The target was a PqqD family protein from an unclassified Raineyella.

Target sequence: MTTTQPRRVTRVEPVDRLELDDGVLLLYDRTVIRLTDLGRAVVEMCEQPLTEAEIAERLAAEFGEPPEGGLLEATHRLVEDLLSGDVLRRAEGRR

Starting nanobody, numbered sequentially along the chain: EVQLVESGGGLVQTGDSLRLSCAASGSISDYGLVAWFRQAPGKQRELVARVFGKEGKYYADFAKVRFTISRDTAKQTVYLQMSSLRPEDTAVYYCAVSGVFQPYWGQGTQVTVSS

Predicted complex (target, then binder):
Amino acid sequence: MTTTQPRRVTRVEPVDRLELDDGVLLLYDRTVIRLTDLGRAVVEMCEQPLTEAEIAERLAAEFGEPPEGGLLEATHRLVEDLLSGDVLRRAEGRR
Amino acid sequence: EVQLVESGGGLVQTGDSLRLSCAASGSISDYGLVAWFRQAPGKQRELVARVFGKEGKYYADFAKVRFTISRDTAKQTVYLQMSSLRPEDTAVYYCAVSGVFQPYWGQGTQVTVSS
């Protein structure tokens, strides 16, 4: 494992989902997690493992022209939140 | 938890400028997406502008030339600078912030543009 920076992240597959007007509910075995449209966008693009830079690029395409610098920092915070909520995980099988 | 308070609305004349402010009770640097929406009487709420991070800005077509979104993380405030206002800009303007788990909405500020 890397100690401070994940290389790639991928989504944790839910058992089911419910579309909301402004997001989605993800059903896991013992929990239900609500995501906003922003959270859903990140989780959905991570069907396969992606780096934070790849996630940032796709978010910029959806939400506006990418600025230099600050987009990666904002993306990192979103990814860390999703990792802490167990809706994303670090990709395994490398090293 | 964050509360959002819009201010700066009011009655103005066609051609005037107005700056709306959105003050957050918590840190807006914790939210990746910040946006302004508006809702005119009898119409659906529509996106005006949004910013992702510090500089990833997007504007609706009607706003691209006349409106500017910005954020000041030191003051925990987001702004919408509106210029060349027209009667069709009359609406309640809402600030919103979104992280990945929960959106937050303000109560809105009325902008009325008279001819």

All structures and outcomes described here were predicted by computation, and none was measured in an experiment.

The first variant swapped R to W at position 50 and G to M at position 53, both in the binder's CDR2. R50 had hydrogen-bonded to the backbone of target E62 and F63 and rested against F63, while G53 had only grazed target G70 and A74. The variant was predicted to bind more weakly than the starting design, which remained the baseline. It had no reliable pose, leaving open whether lost hydrogen bonds or added bulk mattered more.

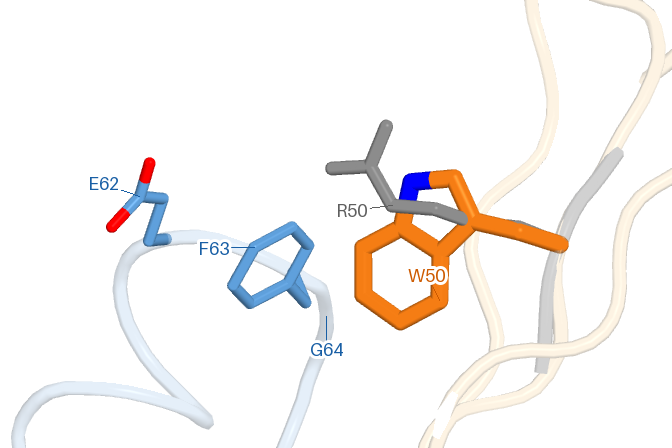
R to W at position 50, overlaid on the earlier pose near target E62, F63 and G64, with the old side chain gray, the new one orange and target residues blue. The close-ups each come from a single predicted structure, whose polar contacts are dashed; the discussion ignores those that don't recur across predictions.

Next came R to N at position 50 with F to V at position 52. Alongside the contacts of R50, F52 had lain against target L59, L71 and L78. Predicted binding was weaker, and no dependable pose emerged. Both replacements were shorter and may have fallen short of the target, although their effects could not be separated.

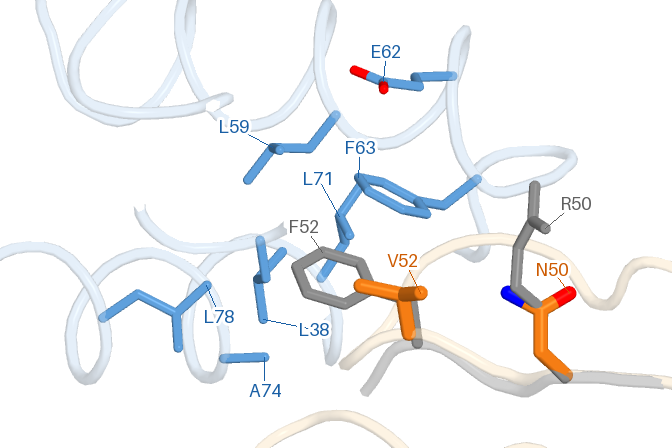
R to N at position 50 and F to V at position 52, overlaid on the earlier pose near target L59, F63, L71 and L78.

In CDR3, V to A at position 100 was paired with Q to D at position 102. V100 had hydrogen-bonded through its backbone to target T36 and nestled against G39, L78 and L82, whereas Q102 had only brushed T36. This variant was predicted to bind more tightly and became the baseline. A100 kept the hydrogen bonds but retained only L82 of those packing partners, and D102 still just brushed T36. A smaller side chain may have let the loop settle more comfortably, but neither swap could be credited alone.

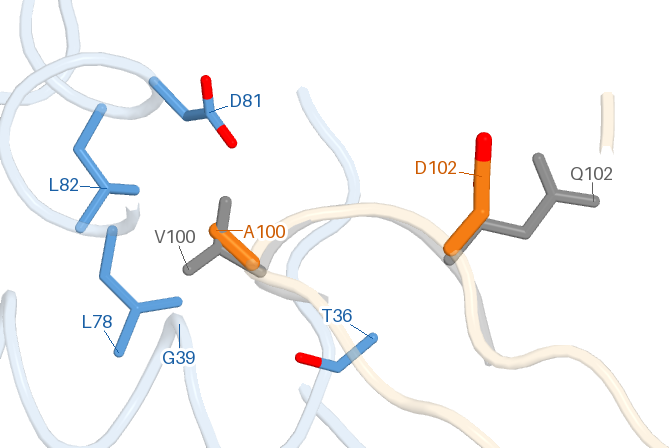
V to A at position 100 and Q to D at position 102, with target T36, G39, L78, D81 and L82.

The following variant combined D to E at position 30, in CDR1, with G to S at position 99, in CDR3. D30 had made no lasting target contact, and the backbone of G99 had hydrogen-bonded to target T36. The model predicted much weaker binding and could not place the binder with confidence. Position 99 was the likelier cause, since a new side chain there could have disturbed the loop at T36.

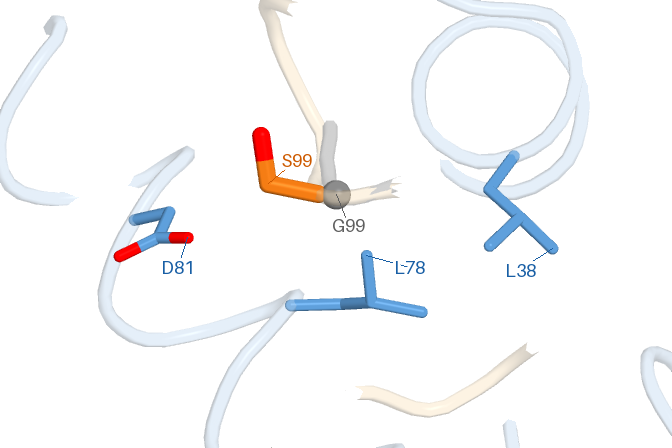
G to S at position 99, with target L38, L78 and D81.

F to W at position 52 was then tried with D to E at position 102. In the baseline, F52 sat against target L38, L59 and L71, and D102 lightly touched T36. The pair was predicted to bind more weakly, without a trustworthy pose. The larger indole ring may have fitted poorly among the leucines, though the longer acid could also have contributed.

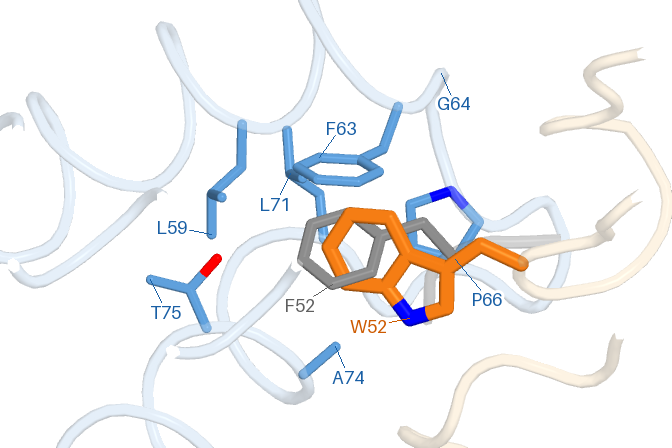
F to W at position 52, with target residues including L59, F63, P66 and L71.

Another CDR2 variant swapped R to K at position 50 and K to Q at position 54. R50 had leaned on target F63, while K54 had no steady partner. Weaker binding was predicted, and the pose was uncertain. Lysine kept the charge at position 50 but lacked arginine's flat guanidinium group, which may have suited the aromatic ring better. The effect of Q54 was unresolved.

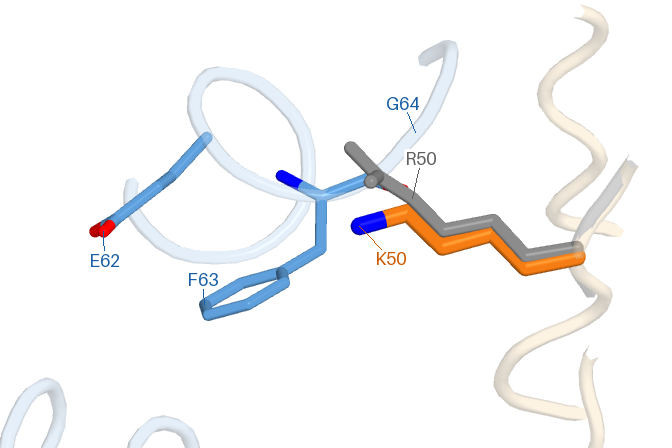
R to K at position 50, overlaid on the earlier pose near target E62, F63 and G64.

R to L at position 50 was tested alone, again replacing the arginine that lay against target F63. This variant was predicted to bind much more weakly and had no reliable pose. Hydrophobicity alone thus seemed insufficient beside F63, suggesting that arginine's reach or polar tip mattered.

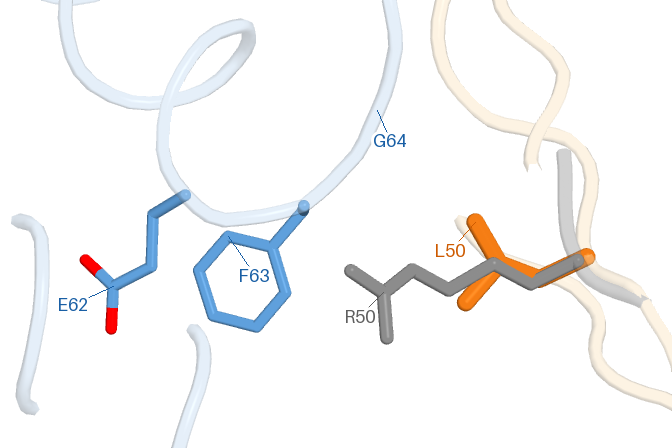
R to L at position 50, overlaid on the earlier pose near target E62, F63 and G64.

The single swap of D to T at position 102 altered a CDR3 residue that had only skimmed target T36. It was predicted to weaken binding. T102 made the same marginal contact, so the contacts did not explain the difference. Aspartate may have helped through its charge or its influence on loop shape.

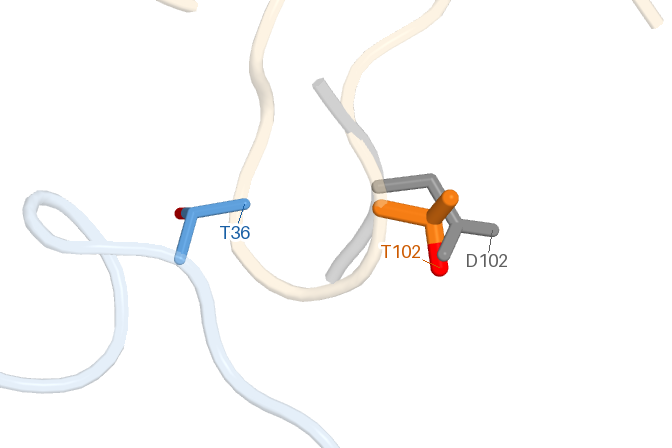
D to T at position 102, with target T36.

G to S at position 53 added a side chain to a CDR2 residue with no steady target contact in the baseline. Predicted binding was much weaker, and no convincing pose was found. Glycine allows backbone angles that other residues disfavor, so the loop may have needed that freedom, or simply the empty space.

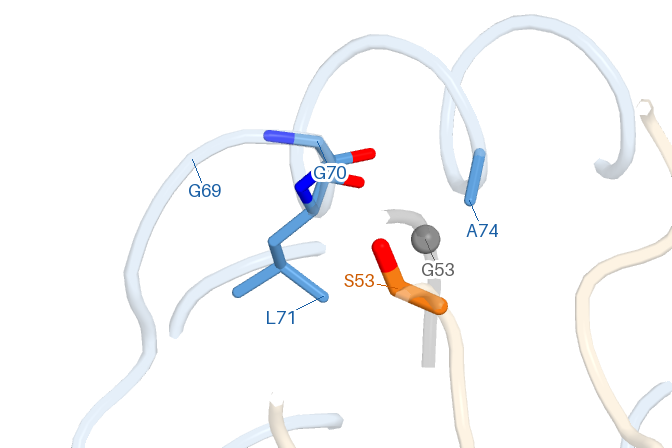
G to S at position 53, with target G69, G70, L71 and A74.

E to R at position 55, in CDR2, was combined with S to Y at position 98, in CDR3. In the baseline, E55 had no persistent partner and S98 just reached target L38. The variant was predicted to bind far more weakly, with its placement unresolved. Either the charge reversal or a large ring crowding L38 could have been responsible.

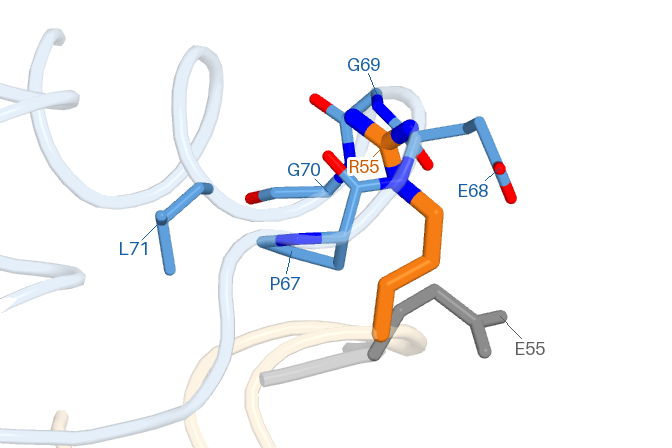
E to R at position 55, overlaid on the earlier pose near target P67, E68, G69, G70 and L71.

G to F at position 99 was made alone, at the residue whose backbone hydrogen-bonded to target T36. The prediction was for much weaker binding, with no credible pose. A rigid aromatic ring may have been too bulky for the space beside the target's helices.

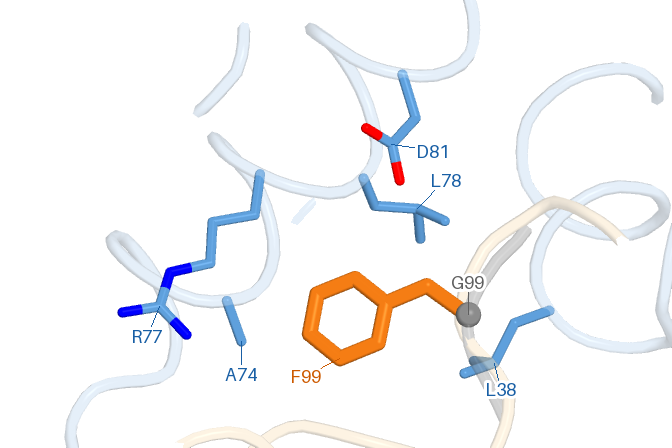
G to F at position 99, with target L38, A74, R77, L78 and D81.

F to I at position 52 replaced the ring that had rested on target L38, L59 and L71. This variant was predicted to bind much more tightly and became the baseline. The pose shifted, bringing I52 against target D37, L38 and F63. Binder R50 left F63 to lie against D37 and form a salt bridge with it, while the backbone of binder E55 hydrogen-bonded to that of F63. The compact, branched isoleucine probably permitted a seating in which CDR2 made polar contacts as well as hydrophobic ones.

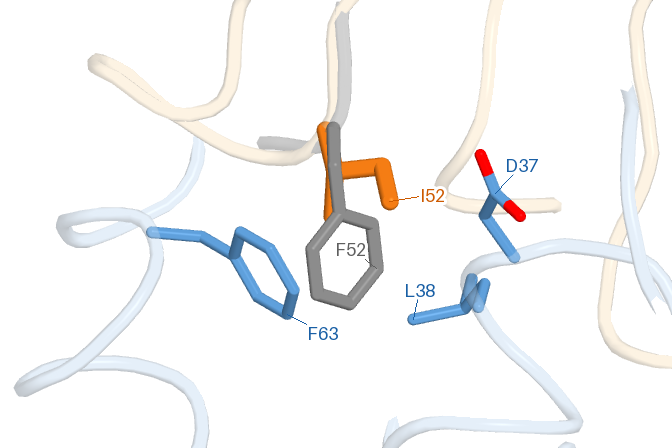
F to I at position 52, with the old binder overlaid on the new pose near target D37, L38 and F63.

G to P at position 32, in CDR1, was then paired with G to T at position 56, in CDR2. These glycines had lightly touched target L38 and F63, respectively. Binding was predicted to be much weaker, and the pose could not be established. Both replacements restrict the backbone, so either might have distorted its loop.

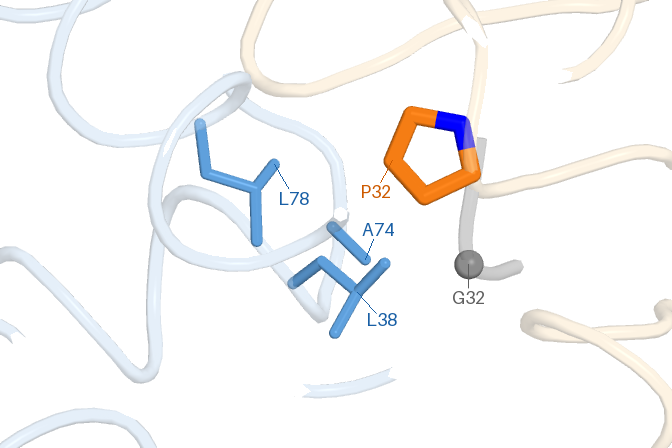
G to P at position 32, with target L38, A74 and L78.

R to K at position 50 was also combined with G to T at position 56. R50 had lain against target D37 in a salt bridge, and G56 had grazed F63. The variant was predicted to bind much more weakly. K50 kept the salt bridge but not the packing, while T56 pressed against F63 and hydrogen-bonded to its backbone. Binder D30 and Y31 gained contact with target A74 and L38, respectively, but binder L33 lost L38, and I52 lost both D37 and L38. The new contacts apparently did not compensate for the disrupted fit around those two residues.

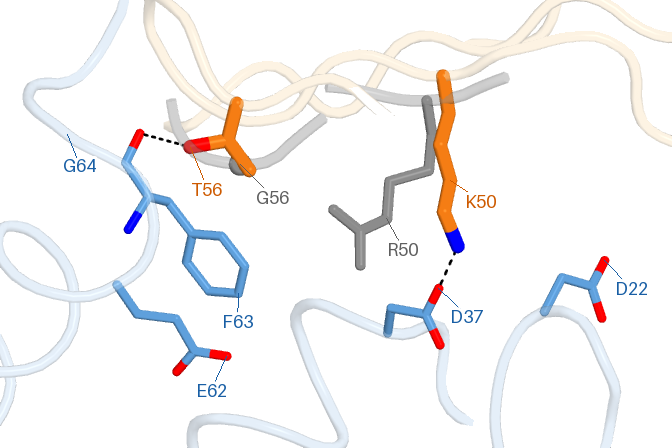
R to K at position 50 and G to T at position 56, with target D22, D37, E62, F63 and G64.

A further variant swapped R to D at position 50 and F to H at position 101. R50 had paired with target D37, and F101, in CDR3, had nestled among target I33, L35, D81 and L82. Far weaker binding was predicted, without a dependable pose. An acid facing D37 would be repelled, and histidine would suit the largely hydrophobic patch less well, so either swap could have been costly.

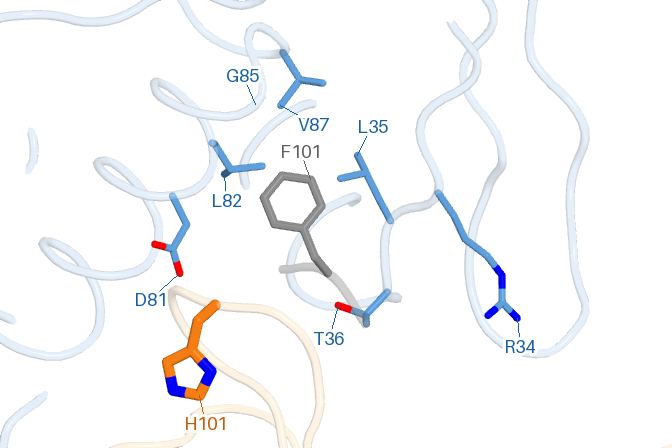
F to H at position 101, overlaid on the earlier pose near target residues including L35, D81 and L82.

I to L at position 52 was tried with A to F at position 100. I52 had contacted target D37, L38 and F63, while A100 had touched L82 and hydrogen-bonded through its backbone to T36. The pair was predicted to bind much more weakly and could not be reliably placed. Phenylalanine may have pushed CDR3 away from T36, although leucine's different branching could also have mattered.

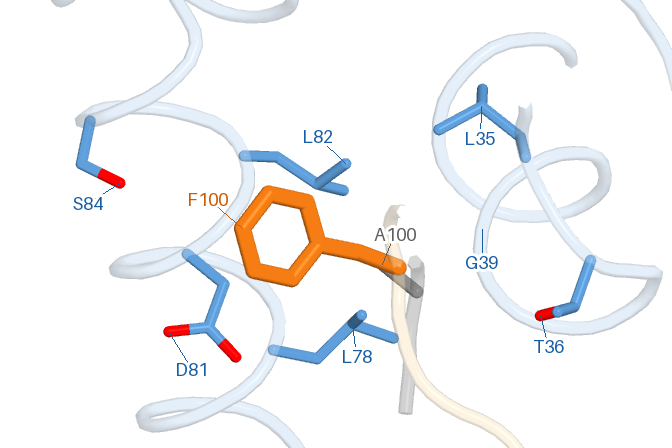
A to F at position 100, with target residues including T36, G39, L78 and L82.

E to T at position 55 was combined with G to N at position 99. The backbones of E55 and G99 had hydrogen-bonded to target F63 and T36, respectively. This variant was predicted to bind more tightly and became the baseline. Both bonds survived, and T55 added side-chain hydrogen bonds to the backbone of target F63 and G64. Framework residue L47 also came against target D21, with a backbone hydrogen bond. The threonine hydroxyl offered a plausible explanation, but neither swap was isolated. Position 99 could evidently hold a side chain here, perhaps because asparagine tolerates glycine-like backbone angles or because the pose had shifted since serine and phenylalanine were tried.

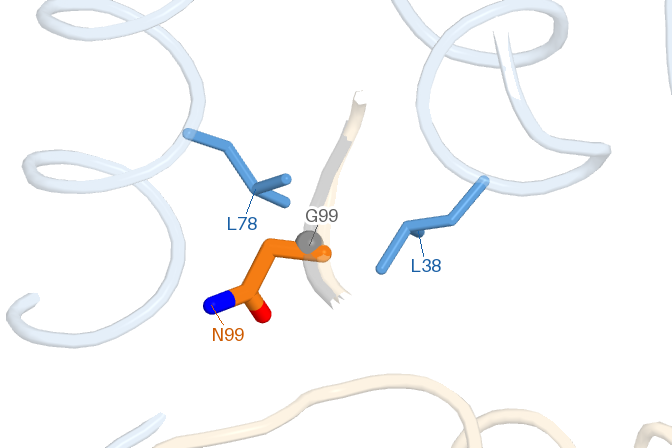
G to N at position 99, with target L38 and L78.

That variant was the best overall, with a confidently modelled interface, and was predicted to bind much more tightly than the starting design. It carried F to I at position 52, E to T at position 55, G to N at position 99, V to A at position 100 and Q to D at position 102.

Final sequence: EVQLVESGGGLVQTGDSLRLSCAASGSISDYGLVAWFRQAPGKQRELVARVIGKTGKYYADFAKVRFTISRDTAKQTVYLQMSSLRPEDTAVYYCAVSNAFDPYWGQGTQVTVSS

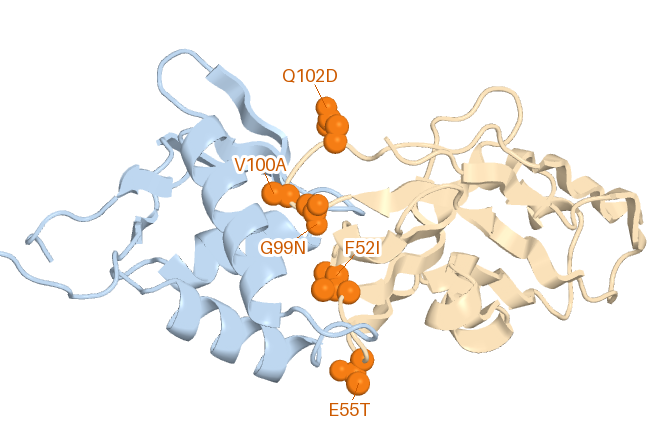
The whole final complex, with the target pale blue, the binder pale orange and side chains that differed from the start as orange spheres.

The predictions favored a binder anchored by CDR3 and CDR2. In CDR3, the backbones of N99 and A100 held target T36, with a small side chain at position 100 against L82 and a hydrophobic ring at position 101 among I33, L35, D81 and L82. Aspartate was preferred to threonine at position 102 despite little contact. In CDR2, the favored residues were arginine at position 50 for target D37, isoleucine at position 52 for D37, L38 and F63, and threonine at position 55, within a stretch from K54 to G56 that hydrogen-bonded to the backbone of target F63 to E65. Around these anchors, binder F37 and L47 met the target loop at D21 and D22, and binder S29, R71 and T73 met the loop at P67 and E68.

The predictions argued most directly against leucine at position 50, serine in place of G53 and phenylalanine at position 99, each tested alone before the pose shifted. With less certainty, because the swaps came in pairs, they disfavored any other replacement tried for R50, the loss of glycine at positions 32 and 56, large rings at positions 52, 98 and 100, and a more polar ring at position 101.